# Design review: a minibinder for a DUF6093 family protein

## The starting design

The target is a DUF6093 family protein from Actinomycetes, possibly a single domain of it, and the binder has 88 residues. Structures and effects on binding all come from a predictive model, and none is measured.

Target sequence: MRPNLAVLRSAIGPMLTEQGTVKRQTGQYEQDPDTGLEEPIYATTYTGPMLVRPEDRSMRVADIGGSSYTVLRFDVTLPADADALVGDRLTVTSCPGDPTLVGETLRLIDVPRDAWQVARFAVAERI

Starting binder: EEVEFDSKEEMLKVLKQLGIVAYLAVNPPKEAKTPKERRQIAKESVDAFFAKIYDKLGDSKKVSVRREGNKIILVVNGEEIVLAELPQ

Backbone model:
């Protein structure tokens, strides 16, 4: 019989100091009233506490036209029952340690299928 | 509320997972560049922590958890163990 981990999982919440949402394409589209173009419809799959920590700054990538871009990746920790998949959009809604991260939209690029019982991990990148 | 596991070993596995999350919340390693490397460093720190207290846990396979301010406290075998002190 598996132990009831609800108490331990609820203890994770205070450790997850950021807040945000995870959204996934539904496969449906609707026309954007401003542009007239069809845009994907997203549905929220998770809202709540998370850890979102930037990695050290990535190496610069030169682009066409002489500008440079910095690729920035993020370590993400979610509750064990959070619904998250590669390709999902993550928006940070609260980040006490770095308010400039609030409002940022990231894309999940790695969501391992680990046998962890108390948390889930992911890697995200800036869109 | 108290959680009972099938064995001390199963309890420790789950408690270490809690410890890794707590470590990542408070003490991300500066040298680690990838998420996998950061989690491995956390795991090593957590393994060392539980090795130090292993005997204090006795043969218990039961744990409760509570918060006291910004501290996360595990209670095992009548011992109160501060798992982490979270930043404000």
């Amino acid at each position: 019989m598996r132990p009831n981990l609800a108490v331990l999982r609820s203890a994770i919440g205070p450790m997850l100091t950021e807040q945000g949402t995870v959204k996934r394409q539904t496969g449906q589209y609707e026309q954007d009233p401003d542009t007239g173009l069809e845009e994907p419809i997203y549905a929220t799959t998770y809202t709540g506490p998370m850890l979102v920590r930037p990695e050290d700054r990535s190496m610069r990538v030169a682009d066409i036209g002489g500008s440079s871009y910095t690729v920035l990746r993020f370590d993400v920790t979610l509750p064990a029952d959070a619904d998250a998949l590669v390709g999902d959009r993550l928006t940070v809604t609260s980040c006490p340690g770095d308010p400039t991260l609030v409002g940022e939209t990231l894309r999940l690029i790695d969501v391992p299928r680990d046998a962890w019982q108390v948390a889930r991990f992911a890697v995200a990148e800036r869109i | 509320e108290e959680v009972e596991f099938d064995s001390k070993e199963e309890m420790l596995k789950v408690l270490k997972q809690l410890g890794i999350v707590a470590y990542l919340a408070v003490n991300p390693p500066k040298e680690a560049k990838t998420p996998k490397e950061r989690r491995q460093i956390a795991k090593e720190s957590v393994d060392a922590f539980f090795a130090k207290i292993y005997d204090k846990l006795g043969d218990s396979k039961k744990v409760s958890v509570r918060r006291e301010g910004n501290k996360i406290i595990l209670v095992v075998n009548g011992e109160e163990i501060v798992l982490a002190e979270l930043p404000q």

The binder's first helix lies across the target's Ile12, Met15, Trp116 and Phe121. Its second helix meets the target's Glu55 and Asp75, while its strands and terminal loops cover the target's N-terminal stretch, from Pro3 to Met15. Each step mutates the parent, the best binder so far.

## The binder's loops and first strand

Step 1 changes lysine 30 to threonine, at a loop position with no steady hold on the target. Predicted binding is about the same. Threonine finds no lasting partner either, and the parent stays.

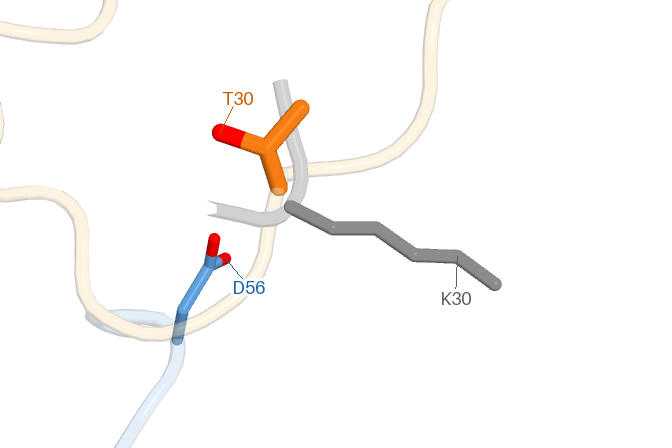
Lysine 30 to threonine near the target's Asp56, with the old side chain gray, the new one orange and target residues blue. Throughout, dashed lines are the polar contacts of just the one model drawn; the text follows the consensus of the predictions, so the two can differ.

Step 2 takes leucine 86, which rests on the target's Pro14 and Met15, to valine. The mutation is predicted to be harmless but brings no gain, so it is dropped. Valine reaches the same residues, suggesting that a smaller hydrophobic group suffices.

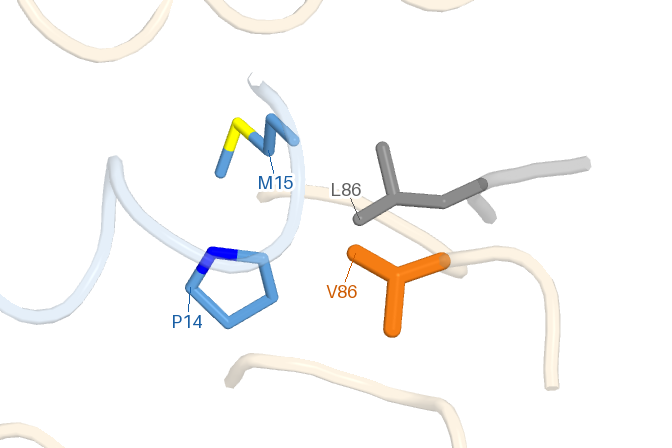
Leucine 86 to valine, with the target's Pro14 and Met15.

Step 3 mutates arginine 67 to lysine, where the binder's first strand touches the target's Pro14. The design ranks level with the parent, which is retained. Lysine keeps the contact, probably because either long side chain can lie against the proline ring.

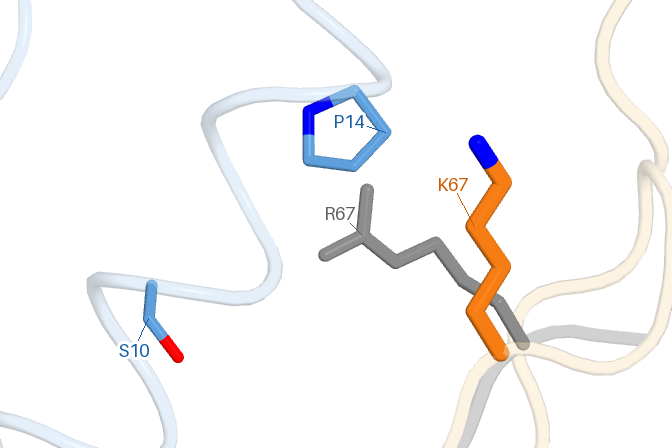
Arginine 67 to lysine, with the target's Ser10 and Pro14.

Step 4 combines glutamate 1 to glycine with proline 28 to aspartate. The glutamate grazes the target's Val7, and the proline has no consistent partner. Predicted binding is stronger, and this becomes the parent. Gly1 remains peripheral, while Asp28 forms a salt bridge with the target's Arg57. The binder's Leu24 also gains a backbone hydrogen bond to the target's Arg53. The charge pair is a plausible cause, though neither mutation is tested alone.

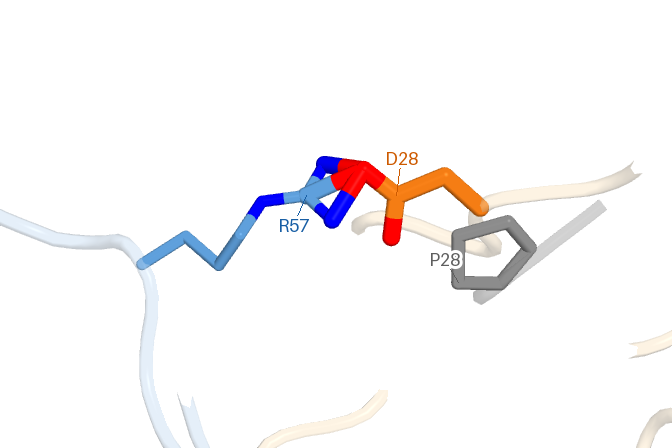
Proline 28 to aspartate, with the target's Arg57.

## The binder's first helix

Step 5 pairs glutamine 17 to tryptophan with isoleucine 20 to leucine. Both original residues lean on the target's Trp116, and the glutamine hydrogen-bonds to the backbone of the target's Gln117. The design ranks far worse and is discarded. Both replacements reach the target's Phe121, but the hydrogen bond disappears and Leu20 leaves Trp116. Extra bulk may displace the helix, although the blame cannot be divided.

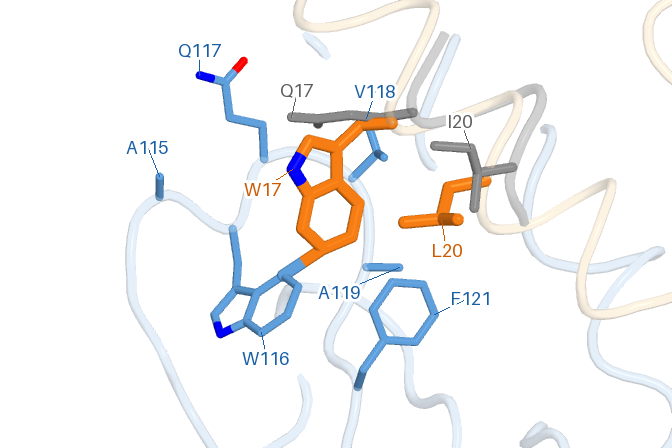
Glutamine 17 to tryptophan and isoleucine 20 to leucine, with the target's Trp116, Gln117 and Phe121.

Step 6 changes valine 21, in contact with the target's Ile12, to methionine. By the model, this variant is less likely to bind. Methionine meets the target's Trp116 instead, and the binder's Leu24 and Ala25 lose contacts, as though the longer side chain unseats the helix. Valine stays.

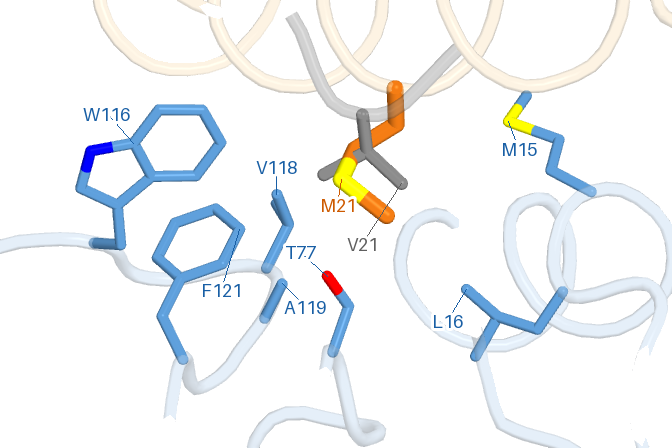
Valine 21 to methionine, with target residues including Met15, Trp116 and Phe121.

## The approach to the second helix, and the binder's sheet

Step 7 makes two mutations, lysine 33 to glutamine and leucine 86 to tryptophan. The lysine skims the target's Glu55, Asp56 and Ser58; the leucine covers its Pro14 and Met15. The pair is predicted to be harmful and is set aside. Tryptophan keeps the leucine's partners, Gln33 only brushes the target's Glu55, and the binder's Asp28 loses its salt bridge. A disturbed loop may be responsible, but either mutation could contribute.

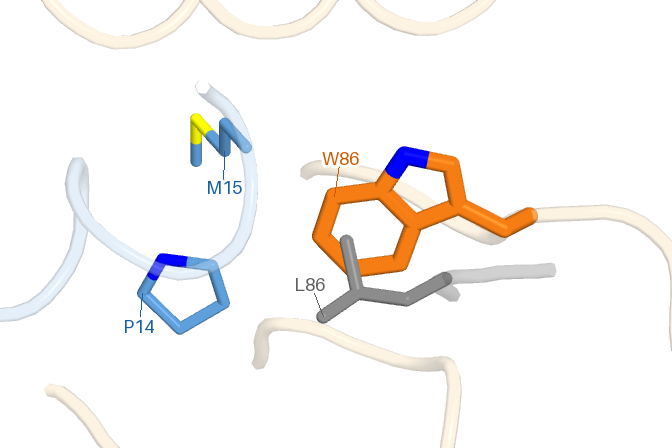
Leucine 86 to tryptophan, with the target's Pro14 and Met15.

Step 8 takes proline 35 to alanine in the second helix, against the target's Glu55 and Asp75. This design ranks better and becomes the parent. Ala35 still touches Asp75 and makes a backbone hydrogen bond to Glu55. Unlike proline, alanine has an amide hydrogen to donate, which may explain the gain.

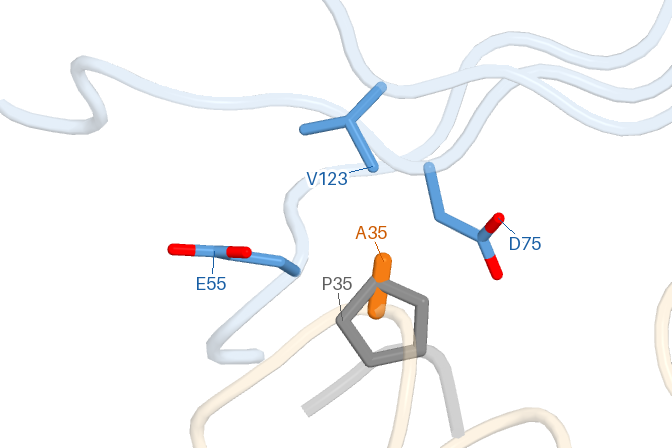
Proline 35 to alanine, with the target's Glu55, Asp75 and Val123.

Step 9 mutates valine 65, a strand residue set against the target's Val7, to alanine. Predicted binding is weaker, so the valine is kept. Alanine only grazes the target's Val7 and Leu8, and is probably too short to cover this hydrophobic face.

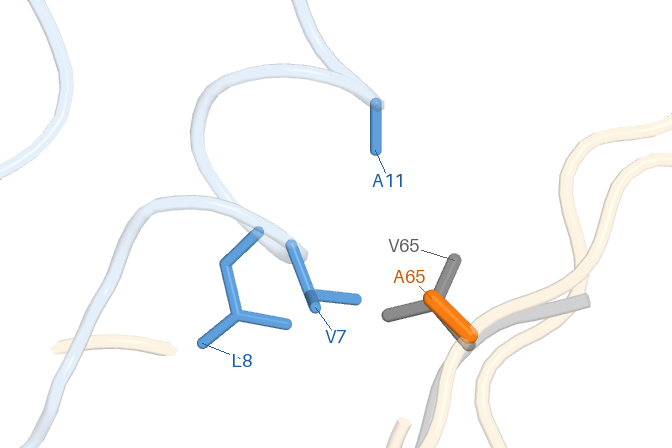
Valine 65 to alanine, with the target's Val7, Leu8 and Ala11.

Step 10 joins aspartate 28 to glutamate with arginine 39 to leucine. In this parent, the aspartate pairs with the target's Arg57 and Arg60 and makes a backbone hydrogen bond to Arg57. The arginine pairs with the target's Asp75, lies against its Phe121 and hydrogen-bonds to its Ala122 backbone. The model finds binding far less likely, and both mutations are dropped. Glu28 pairs with the target's Arg53 and Arg57 but loses the hydrogen bond, while Leu39 retains only Phe121. Lost polar contacts at either site could account for the fall.

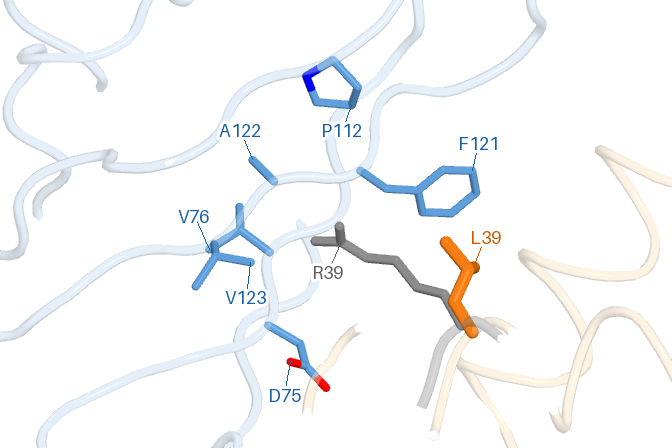
Arginine 39 to leucine, with target residues including Asp75, Phe121 and Ala122.

Step 11 changes isoleucine 72 to alanine where the second strand meets the target's Met15. The ranking hardly moves, and the parent stands. Alanine touches the target's Ala11 instead. Other binder residues also cover Met15, perhaps making the isoleucine dispensable.

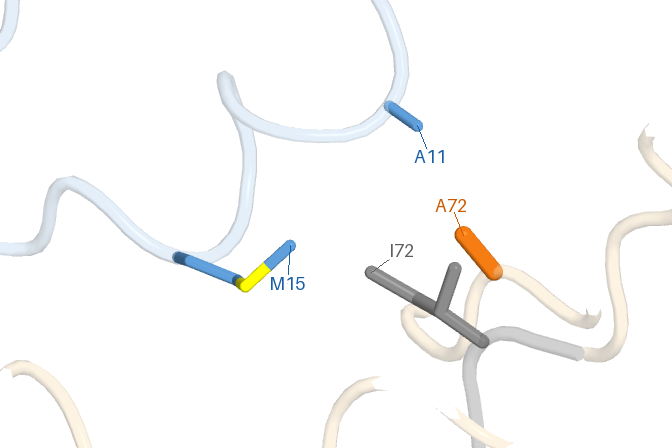
Isoleucine 72 to alanine, with the target's Ala11 and Met15.

Step 12 tests lysine 33 to glutamine alone, with the lysine now in a salt bridge to the target's Asp56. It ranks worse and is not kept. Neutral glutamine cannot form that bridge, and the binder's Asp28 again loses its pairing with the target's Arg57. The lysine seems to help hold the whole loop in place.

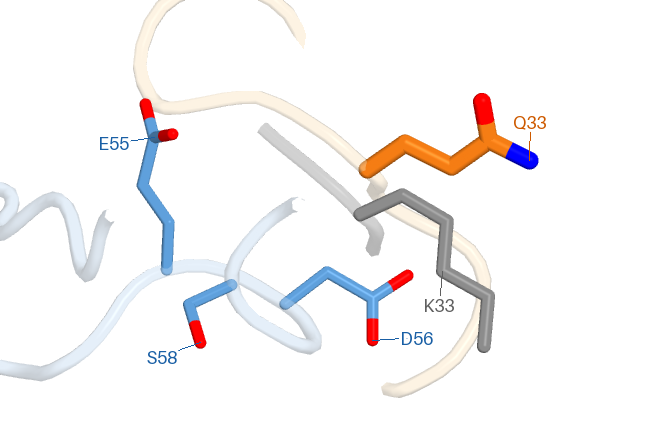
Lysine 33 to glutamine, with the target's Glu55, Asp56 and Ser58.

## The target's N-terminal stretch

Step 13 combines phenylalanine 5 to leucine with leucine 86 to glutamate. The phenylalanine nestles among the target's Pro3, Leu5 and Leu8, and the leucine sits on its Pro14 and Met15. Predicted binding is much weaker, leaving the parent in place. Both replacements make only glancing contact. A smaller side chain at one hydrophobic patch and a charge at the other could each be costly.

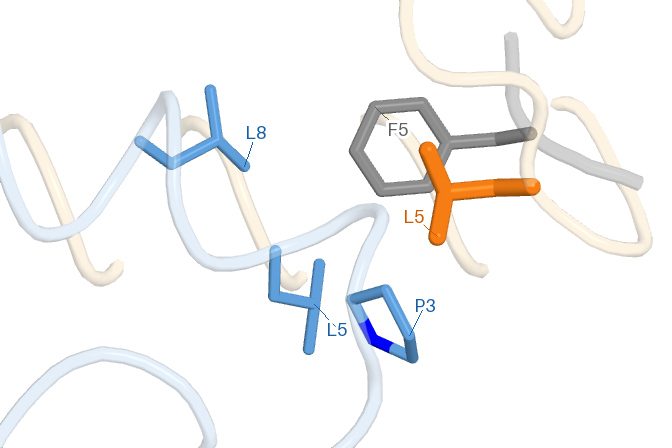
Phenylalanine 5 to leucine, with the target's Pro3, Leu5 and Leu8.

Step 14 pairs phenylalanine 5 to tyrosine, in that same cluster, with alanine 22 to valine, against the target's Met15. The combination is predicted to be very harmful and is rejected. Val22 keeps its contact, but Tyr5 holds only the target's Pro3, and the binder's Val3 and Leu18 come away from the target's Leu8. The hydroxyl may suit this nonpolar cluster poorly, or the valine may crowd the helix.

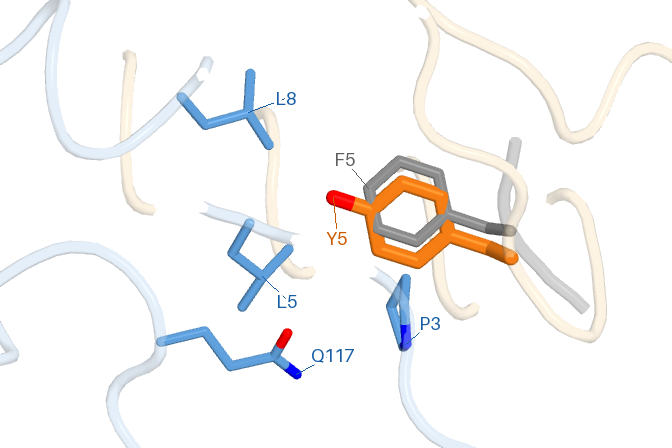
Phenylalanine 5 to tyrosine, with the target's Pro3, Leu5, Leu8 and Gln117.

## Around the target's Asp75

Step 15 mutates arginine 38 to glutamine. The arginine forms a salt bridge with the target's Asp75 and lies along its Glu55, though close to the like charge of its Arg53. The variant ranks far worse, so arginine remains. Glutamine merely skirts the target's Pro54 and Arg57. The salt bridge apparently outweighs any nearby repulsion.

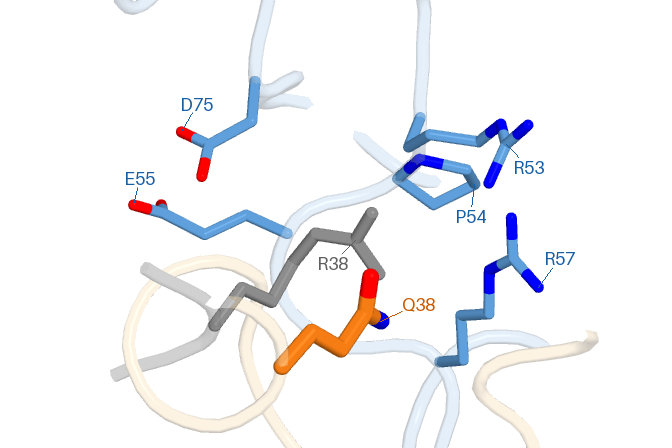
Arginine 38 to glutamine, with target residues including Arg53, Glu55 and Asp75.

Step 16 changes arginine 39 to isoleucine, at the position touching the target's Asp75, Phe121 and Ala122. Predicted binding is weaker, and the parent is kept. Like leucine earlier, isoleucine preserves the Phe121 contact but loses the salt bridge and hydrogen bond, suggesting that hydrophobic contact alone falls short here.

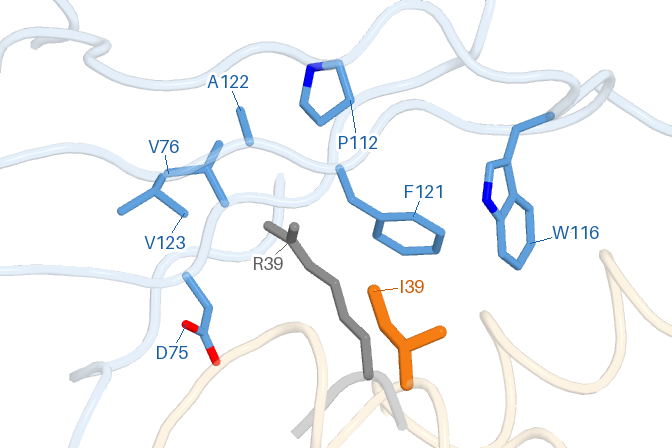
Arginine 39 to isoleucine, with target residues including Asp75, Phe121 and Ala122.

Step 17 takes arginine 38, the other partner of the target's Asp75, to tyrosine. By the model, the design is far less likely to bind, and it is dropped. Tyrosine makes no steady contact with the target. Together with the glutamine result, this points to a need for positive charge and reach.

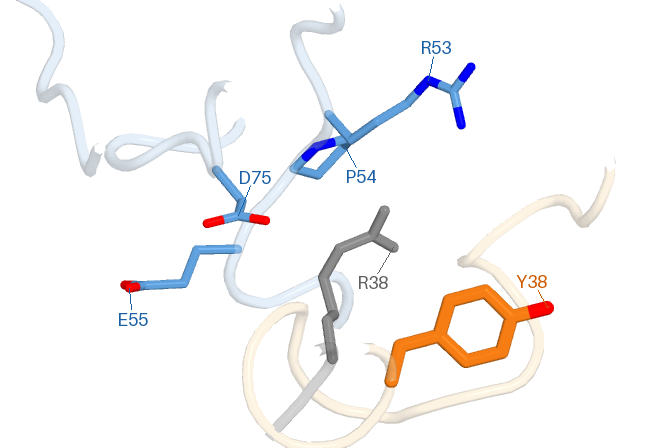
Arginine 38 to tyrosine, with the target's Arg53, Pro54, Glu55 and Asp75.

## The final design

The best design is the parent from step 8, carrying glutamate 1 to glycine, proline 28 to aspartate and proline 35 to alanine. It ranks far better than the start, and its interface is predicted with confidence.

Final binder: GEVEFDSKEEMLKVLKQLGIVAYLAVNDPKEAKTAKERRQIAKESVDAFFAKIYDKLGDSKKVSVRREGNKIILVVNGEEIVLAELPQ

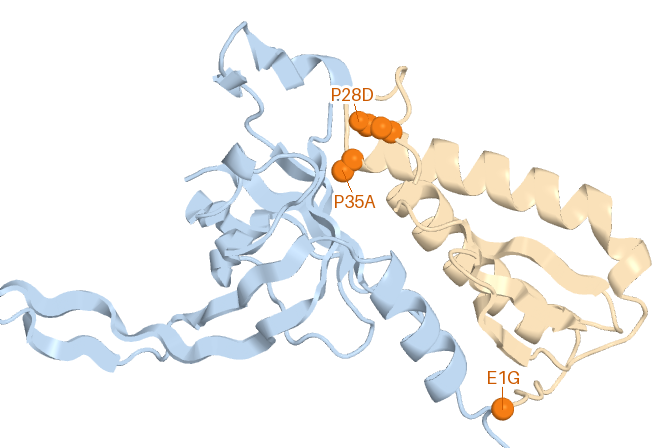
The final complex, with the target pale blue, the binder pale orange and side chains that differ from the start as orange spheres.

## What this target wants

The predictions favor matched charges around the target's Glu55 to Arg60 segment and its Asp75. On the binder, that means Arg38 and Arg39 facing Asp75, Lys33 facing Asp56, and alanine rather than proline at 35 for the backbone bond to Glu55. Neutral replacements at 33, 38 and 39 all rank worse. The binder's Asp28 also appears to suit the target's Arg57, although it is never changed alone.

On the hydrophobic side, the model prefers a compact valine at binder position 21 and valine over alanine at 65. The binder's Phe5 by the target's Leu8, and its Gln17 and Ile20 by the target's Trp116, look worth keeping, on evidence from paired mutations only. Binder positions 30, 67, 72 and 86 tolerate threonine, lysine, alanine and valine respectively. The predictions argue against added bulk on the contact face of the first helix and, less firmly, against polar groups on the target's N-terminal hydrophobic patches.